The nanobody covered a surface of a Bacillales antibiotic biosynthesis monooxygenase where a helical stretch lies alongside a beta strand, presenting a mixture of charged, polar and small hydrophobic side chains. All structures and binding effects described here were computed with a model, and none was measured.

Target sequence: MESIVITAILKPKENMADQLLTELNKVLEASRAEAGCLNYVLHQSIEDDTFVLHETWKDKGALESHVASQHYQEYRANTADLVARREVFKLKTV

Starting nanobody: QVQLQESGGGLVQAGGSLRLSCAASGNTSSIDDMGWYRQAPGKEREFVAAILWSGRITYADSVKGRFTISRDNAKNTVYLQMNSLKPEDTAVYYCASLEDNYWGQGTQVTVSS

The two are predicted to dock like this:
């Protein structure tokens, strides 16, 4: 069993943090409902408006189902103009 | 990093076809899952189609049956074949990575009635 850990770092554009948070909460709710989602937690930096998602997916198939989902694809479309920087790390526990 | 460049847009009559291309350059090992999005004037950007590294494909309901996404890994290129075009398909089409934040500059598609 190979769970997949994701850390996604999202820096909002100037004045877009509230709108970005709204979209992140939508995708967070839908993602937690996926059968293959073991963990999905949203954090915000205490030093600036940067958001961090920490996710754990059951396996590679679960992650693929997430990325293929309507809620994920809508989230990417709806946040395209809200995010200045987005970095995603696919991680394995060592 | 990765640069994405779309091509193949243009003006076409309703019922016509266009084929869009998205060529990736740079550190292409980071471009696993790719998609097409579009944005019409005055509207929000919307999902069109995605092709995952596994070969899994998804389409927005509005284009299913008319558009086909495909990939040529040897050329680091993703394609969008658009058939039976409607005026409602008029938009700037963007290719993008699904996980990272790589976006092309967009290519205009205009469908006249």
């Amino acid at each position: 069993m190979e769970s997949i850990v994701i850390t996604a770092i999202l820096k909002p554009k100037e004045n877009m943090a509230d709108q970005l948070l709204t979209e992140l909460n939508k995708v967070l709710e839908a993602s937690r409902a996926e059968a293959g989602c073991l963990n999905y937690v949203l954090h915000q930096s205490i030093e600036d408006d940067t958001f961090v998602l920490h996710e754990t997916w059951k396996d590679k198939g679960a992650l693929e189902s997430h990325v293929a989902s309507q809620h994920y694809q809508e989230y990417r479309a709806n946040t395209a103009d809200l995010v200045a920087r987005r970095e995603v790390f696919k991680l394995k526990t060592v | 990093q990765v640069q994405l460049q779309e091509s193949g847009g243009g003006l076409v009559q309703a019922g016509g076809s266009l084929r869009l291309s998205c060529a990736a350059s740079g550190n292409t090992s980071s471009i696993d899952d790719m998609g097409w999005y579009r944005q019409a004037p005055g509207k929000e950007r919307e999902f069109v189609a995605a092709i995952l590294w596994s070969g899994r494909i998804t389409y927005a309901d509005s284009v299913k049956g008319r558009f086909t996404i495909s990939r040529d890994n040897a050329k680091n290129t993703v394609y969008l074949q658009m058939n039976s075009l409607k005026p409602e398909d008029t938009a700037v089409y963007y290719c993008a990575s699904l996980e990272d934040n790589y976006w092309g500059q967009g290519t205009q598609v205009t469908v006249s009635s």

Residues are numbered sequentially along each chain, not by an antibody scheme. At the start, the nanobody's CDR2 loop lay against target residues Glu64, Ser65 and Ala68, while its CDR3 loop made backbone hydrogen bonds to the target's Tyr72, Arg76 and Arg86. Framework residues covered the target helix from Gln73 to Asp81, and Asp32 in CDR1 formed a salt bridge with target Lys90. Each design was built from, and compared with, the best one so far, called the reference.

The first mutation, Leu52Lys, replaced a CDR2 leucine that packed against target Glu64. It was predicted to diminish binding sharply, and the nanobody could no longer be placed on the target with confidence. A lysine might seem a natural partner for glutamate, but the leucine probably filled a close-packed site where a charged group was costly to remove from water.

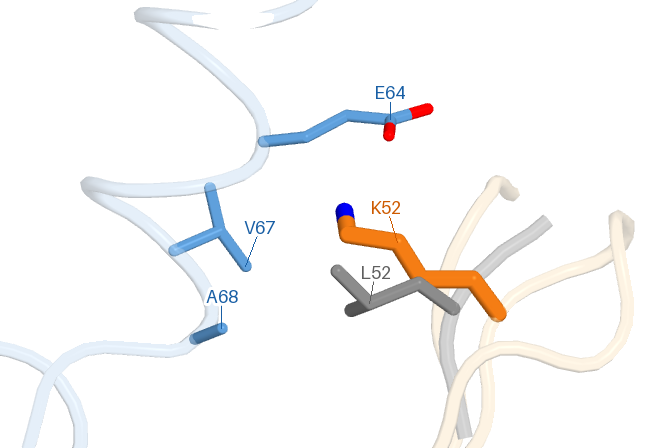
Leu52Lys is laid onto the earlier design's pose, with the old side chain in gray, the new one in orange and target residues Glu64, Val67 and Ala68 in blue. Only one of the repeated predictions is pictured each time, with dashes for its possible hydrogen bonds; the text goes by what most predictions agree on, which may be fewer bonds.

Ser54Arg changed a nearby serine that hydrogen-bonded to the same target glutamate. The mutation was predicted to diminish binding. Arginine only grazed the target's Lys60 and Glu64, which suggested that a short, well-placed hydrogen bond was worth more than a complementary charge that formed no salt bridge.

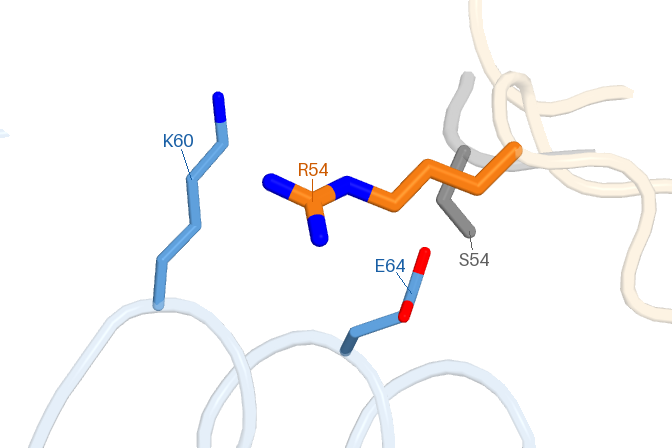
Ser54Arg is shown beside target residues Lys60 and Glu64.

Thr58Trp/Leu98Glu altered two loops at once. Thr58 in CDR2 lightly touched target Ala68 and Gln73, while Leu98 in CDR3 rested on target Val67 and made backbone hydrogen bonds to Tyr72 and Arg76. Predicted binding was greatly diminished, and no reliable complex emerged. The bulk of tryptophan or the charge of glutamate could have been responsible, and this design did not separate them.

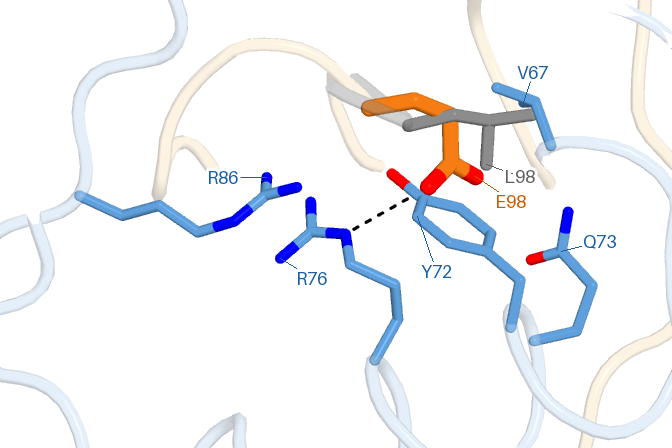
Leu98Glu is shown among target residues Val67, Tyr72, Gln73, Arg76 and Arg86.

In CDR3, Ser97 made a backbone hydrogen bond to target Arg76. The mutation Ser97Pro was predicted to diminish binding severely, leaving the nanobody's position uncertain. Proline lacks an amide hydrogen and restricts backbone angles, so it may have distorted a loop that relied on its main chain for contact.

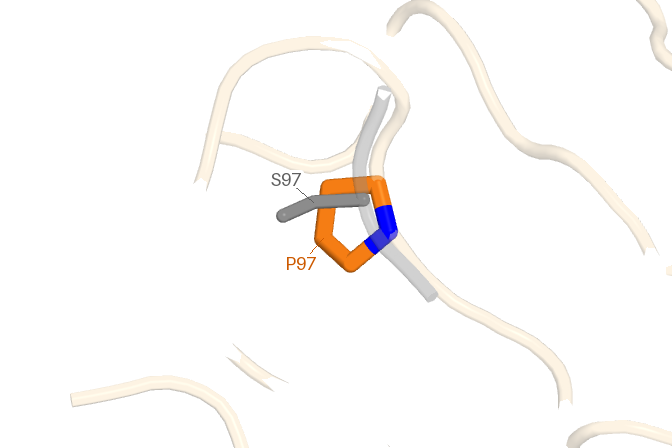
Ser97Pro is shown with no target residue close enough to draw.

Asp33Glu lengthened a CDR1 side chain that just reached target Val67. The model predicted diminished binding. Although the nanobody's Leu52 gained contact with target Ala68 and its Ser54 gained a backbone hydrogen bond to target Glu64, the longer acid sat close to that same glutamate. Repulsion between the two probably outweighed the gains.

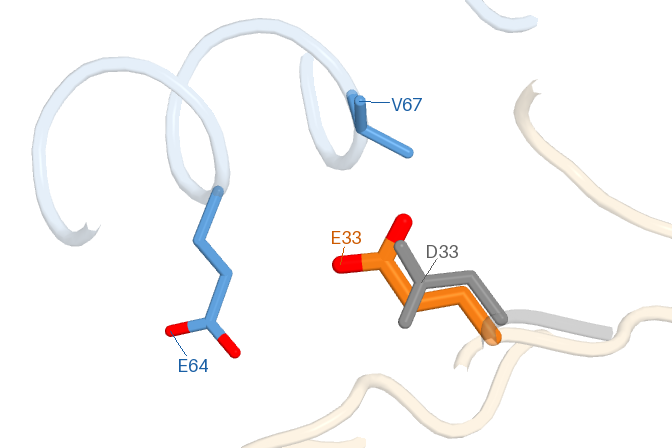
Asp33Glu is shown near target residues Glu64 and Val67.

Asp100Tyr replaced a CDR3 residue that made backbone hydrogen bonds to target Arg76 and Arg86. This mutation was predicted to boost binding, and the design became the reference. Tyrosine kept the bond to Arg76 and packed against Val88 on the target strand, while the nanobody's Leu52 settled onto target Val67 and Ala68. The ring probably helped by covering a hydrophobic surface that aspartate had left unused.

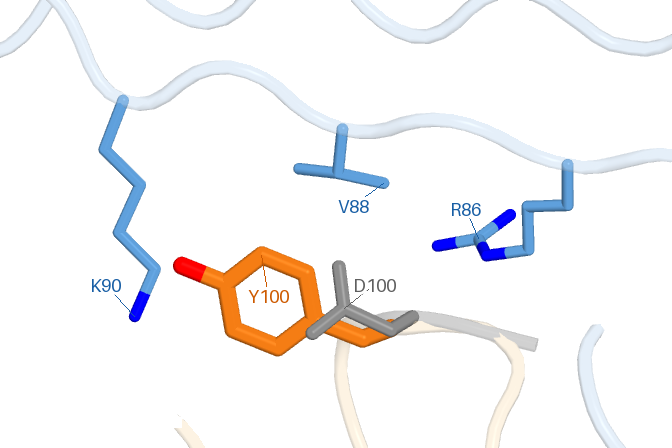
Asp100Tyr is shown with target residues Arg86, Val88 and Lys90.

Glu99Leu changed the neighboring glutamate, which touched target Val67, made a backbone hydrogen bond to Arg86 and formed a salt bridge with Lys90. A boost in binding was predicted, so Leu99 joined Tyr100 in the reference. Leucine retained the backbone bond and packed against target Val88, although the salt bridge was gone and the nanobody's Leu52 lost contact with target Val67. Hydrophobic packing appeared to be worth more here than the ion pair, which would have had to compete with water.

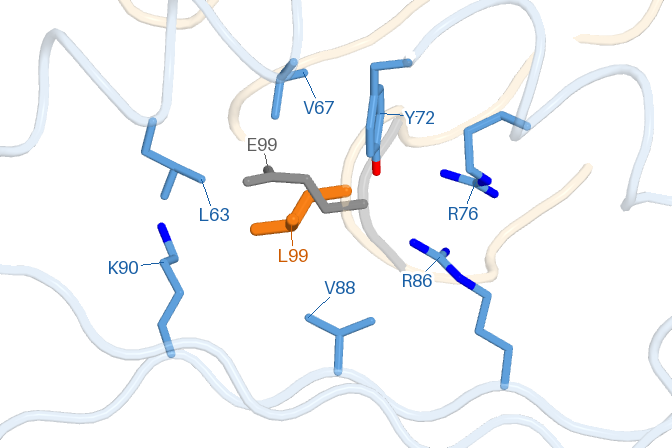
Glu99Leu is shown among target residues including Leu63, Val67, Arg86, Val88 and Lys90.

Leu52His returned to the CDR2 leucine, which now lay against target Glu64 and Ala68. Predicted binding was essentially unchanged, and the reference kept its leucine. Histidine preserved both contacts and added target Val67. A flat, largely uncharged ring could apparently do the same packing job, though the extra contact brought no clear benefit.

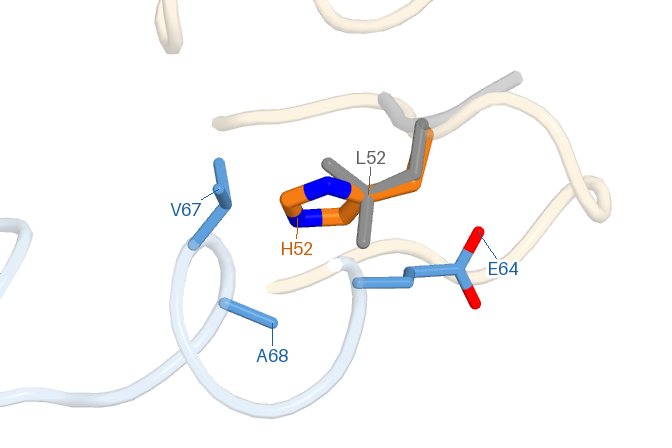
Leu52His is shown against target residues Glu64, Val67 and Ala68.

Leu52Lys/Leu99Phe replaced that same leucine together with Leu99, which contacted target Val88 and made a backbone hydrogen bond to Arg86. The pair was predicted to diminish binding greatly, and the model found no convincing arrangement of the two proteins. Lysine at position 52 had done this alone in the starting design and was the likelier cause, so the effect of phenylalanine remained unknown.

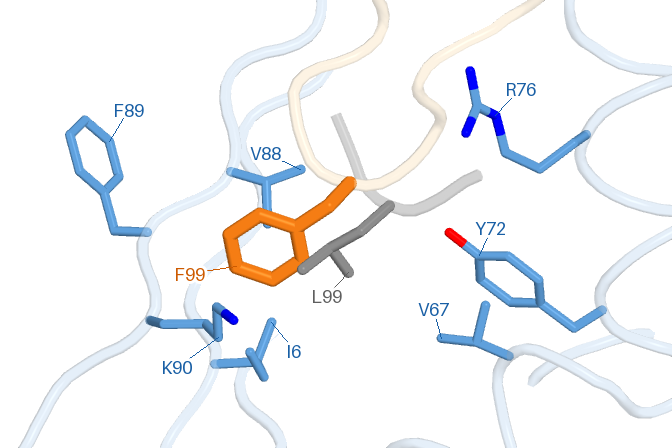
Leu99Phe is laid onto the earlier design's pose among target residues including Ile6, Val67, Tyr72 and Val88.

Ala50Arg/Ser54Gly changed two CDR2 residues, an alanine in marginal contact with target Gln73 and the serine that held target Glu64 through side-chain and backbone hydrogen bonds. Predicted binding fell steeply, with no dependable pose to inspect. Arginine may have been too large for its site, while glycine removed a hydroxyl group and could have loosened the loop. Neither effect was isolated.

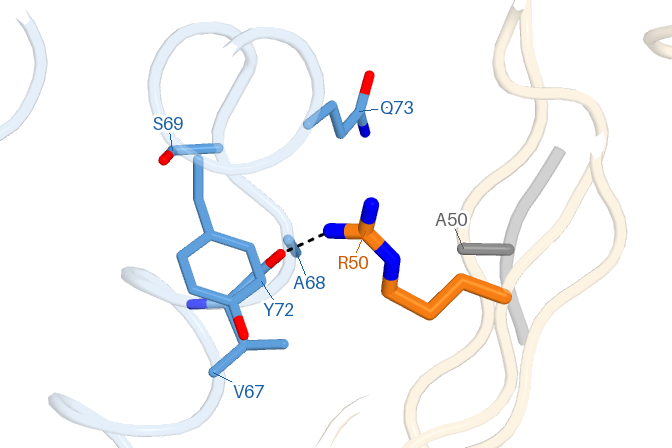
Ala50Arg is shown with target residues Val67, Ala68, Ser69, Tyr72 and Gln73.

Ser97Lys put a long, basic side chain on the residue that made a backbone hydrogen bond to target Arg76. It was predicted to diminish binding. The bond was lost and lysine only brushed Arg76, although the nanobody's Trp53 gained contact with target Leu63. Together with the proline result, this suggested that the small serine let CDR3 adopt the shape needed for the bond.

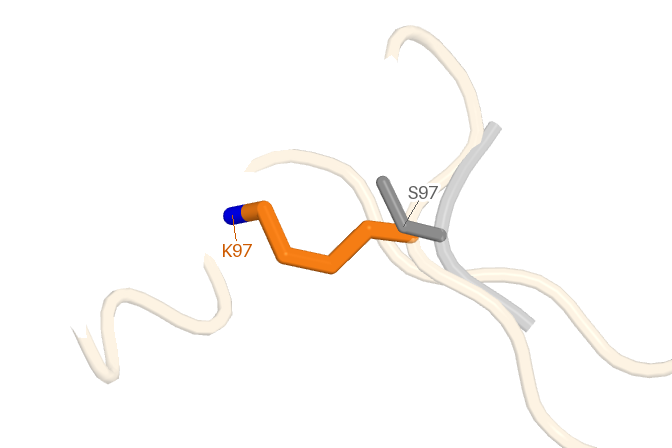
Ser97Lys is shown with no target residue within drawing distance.

Leu98Glu/Asn101Gln combined two CDR3 mutations. Leu98 packed against target Val67 and made backbone hydrogen bonds to Tyr72 and Arg76, and Asn101 leaned on target Arg86. The pair was predicted to boost binding, and both mutations entered the reference. Glu98 kept the leucine's contacts, while Gln101 stayed against Arg86 and added a hydrogen bond to the backbone of target Val88. In CDR2, Leu52 regained target Val67, and Trp53 packed against target Leu63 and made a backbone hydrogen bond to Glu64.

Glutamine's longer reach was a plausible source of the gain, but neither mutation was tested alone. The tolerance of Glu98 here also pointed to tryptophan as the problem in Thr58Trp/Leu98Glu, although the surrounding loop had since changed.

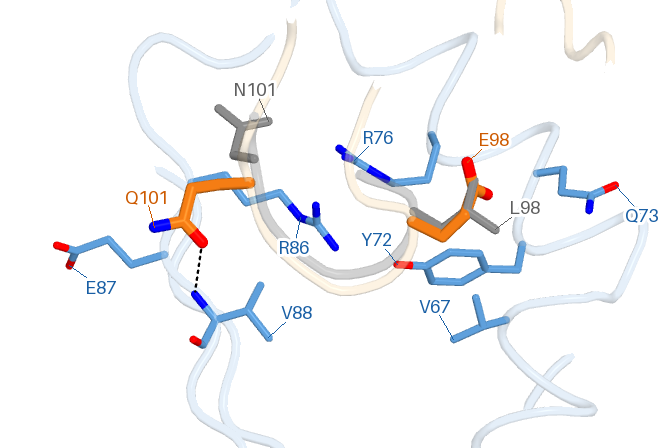
Leu98Glu/Asn101Gln is shown with target residues including Val67, Tyr72, Arg76, Arg86 and Val88.

Gln101Glu put a negative charge on the side chain that touched target Arg86 and bonded to the backbone of Val88. The predicted effect on binding was neutral, and glutamine was retained. Glutamate formed salt bridges with target Arg76 and Arg86 but gave up the bond to Val88, and the nanobody's Tyr100 lost a backbone hydrogen bond to Arg86 that was present in the reference. The gains and losses seemed to cancel.

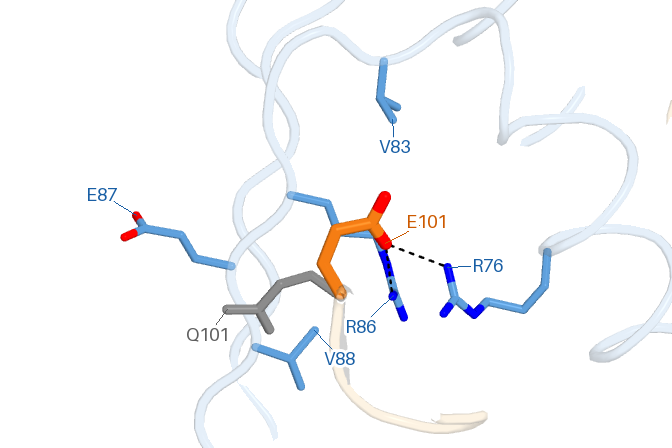
Gln101Glu is shown with target residues Arg76, Val83, Arg86, Glu87 and Val88.

Thr58Tyr enlarged a CDR2 residue that by now hydrogen-bonded to target Gln73. Binding was predicted to diminish. Tyrosine traded that bond for packing on target Ala68, and the nanobody's Leu52 and Trp53 lost hydrophobic contacts with the helix. New salt bridges, from its Asp32 to target Lys90 and its Arg56 to target Glu64, did not compensate. The large ring probably displaced CDR2, as tryptophan may have done earlier.

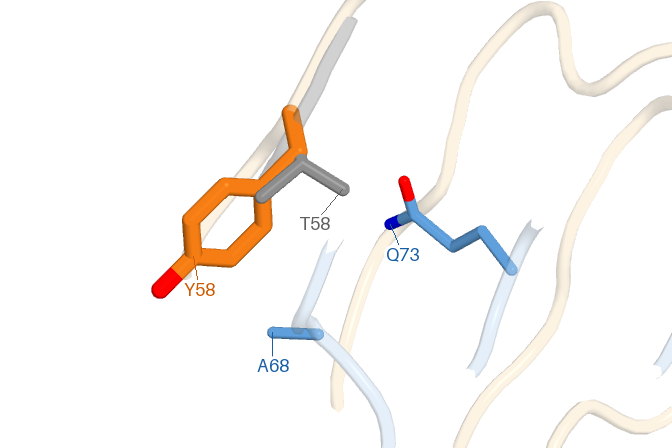
Thr58Tyr is shown beside target residues Ala68 and Gln73.

Tyr102Thr removed a CDR3 ring that made only glancing contact with target Arg76. The change was predicted to diminish binding. Threonine had no consistent contact with the target, and the nanobody's Tyr37, Arg45 and Trp53 lost packing on target Arg76, Ala77 and Leu63, respectively. New hydrogen bonds formed elsewhere, but framework Glu44 also approached the like-charged target Glu23. These scattered changes suggested that the tyrosine helped to set the nanobody's shape or orientation.

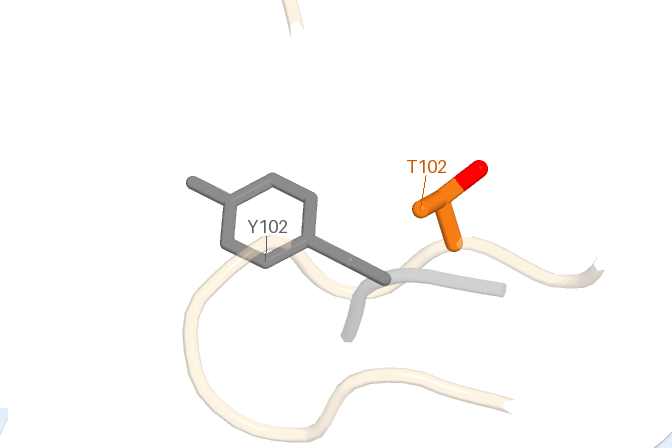
Tyr102Thr is shown with no target residue near enough to appear.

Leu99Arg introduced a positive charge where leucine now packed against target Leu63 and Val88 and made a backbone hydrogen bond to Arg86. It was predicted to diminish binding markedly. Arginine made only a main-chain hydrogen bond with Val88, and the nanobody's Arg45, Leu52 and Trp53 each lost packing, despite new polar contacts elsewhere. With leucine favored over both glutamate and arginine, this site appeared to prefer a hydrophobic side chain to either charge.

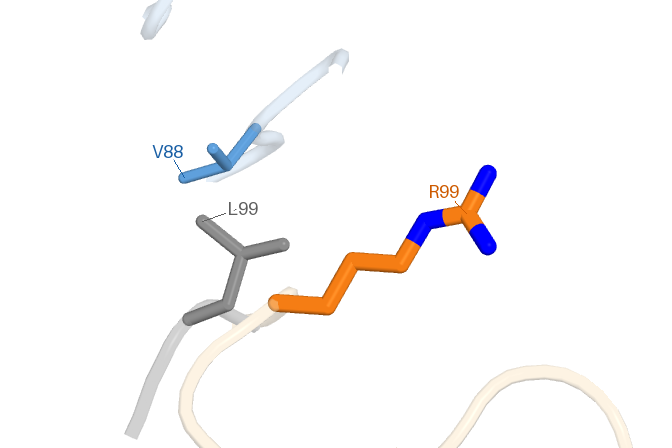
Leu99Arg is shown near target Val88, with the old nanobody laid onto the new pose.

Gln101Asp placed a shorter acid at the position that contacted target Arg86 and the backbone of Val88. Predicted binding held about level, and the reference stood. Aspartate still packed against Arg86 and formed a salt bridge with target Arg76, but the bond to Val88 and some CDR2 packing were lost. As with glutamate, one polar interaction seemed to substitute for another.

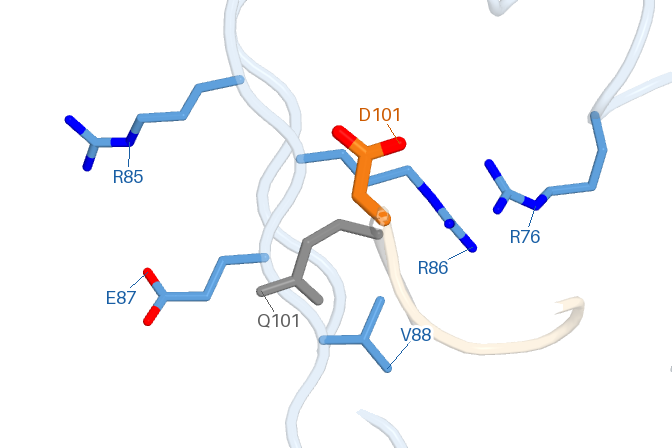
Gln101Asp is shown with target residues Arg76, Arg85, Arg86, Glu87 and Val88.

Tyr102Ser put a small polar residue in place of the tyrosine that skimmed target Arg76. The model predicted greatly diminished binding. Serine made no lasting target contact, and the nanobody's Tyr37, Arg45 and Trp53 lost the same packing as with threonine. This supported a structural role for the ring, although the contacts did not explain why serine cost more.

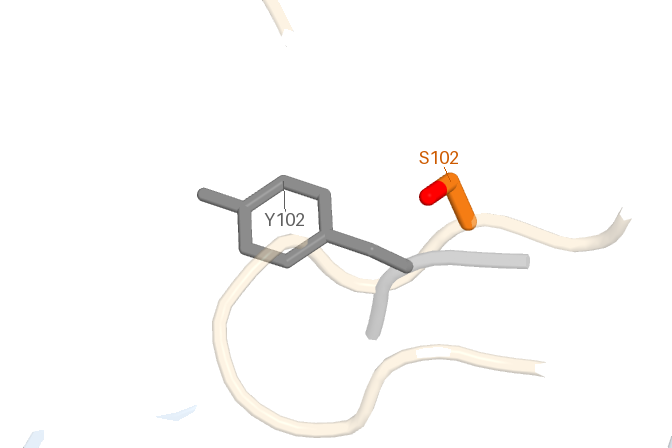
Tyr102Ser is shown with no target residue close enough to include.

Arg56Pro replaced a CDR2 arginine that lay across target Glu64 and Ala68. This was predicted to diminish binding substantially. Proline did not engage the target, and the nanobody's Trp53 lost its hold on target Leu63 and Glu64, though its Asp32 regained the salt bridge with target Lys90. Loss of the long side chain and a change in loop shape may both have contributed.

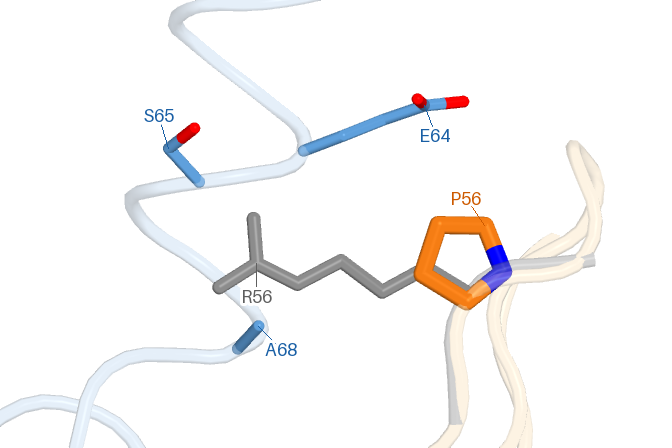
Arg56Pro is shown beside target residues Glu64, Ser65 and Ala68.

The best design overall carried Leu98Glu/Glu99Leu/Asp100Tyr/Asn101Gln, all in CDR3. Together these mutations were predicted to boost binding greatly over the starting nanobody, and the interface was modelled with confidence.

Final nanobody: QVQLQESGGGLVQAGGSLRLSCAASGNTSSIDDMGWYRQAPGKEREFVAAILWSGRITYADSVKGRFTISRDNAKNTVYLQMNSLKPEDTAVYYCASELYQYWGQGTQVTVSS

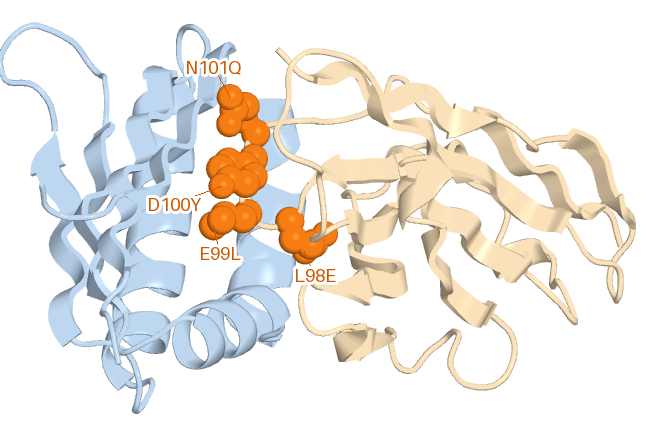
The whole final complex is shown with the target in pale blue, the nanobody in pale orange and the side chains that differ from the start as orange spheres.

On this target, the predictions favored a CDR3 that made backbone hydrogen bonds to the target's Tyr72, Arg76 and Arg86 while covering its hydrophobic Leu63 and Val88. In the nanobody, that meant a small serine at position 97, leucine rather than a charged residue at 99, and an aromatic ring at 100. Position 98 made the same contacts with leucine or glutamate, and 101 accepted glutamine or either acid. Tyr102 was worth keeping despite its slight contact with the target.

Along the target helix around Glu64 and Ala68, the predictions favored a closely fitted CDR2, with leucine or histidine at 52, Trp53 and Arg56 for packing, and small hydrogen-bonding side chains at 54 and 58. The framework's Tyr37, Arg45, Phe47 and Trp103, which were never varied, completed the interface from target Gln73 to Asp81. The changes to avoid in the nanobody were proline at 56 or 97, a bulky ring at 58, a small residue at 102, a longer acid at 33, and long basic side chains at 52, 54, 97 or 99, even where a nearby target acid seemed to offer a salt bridge.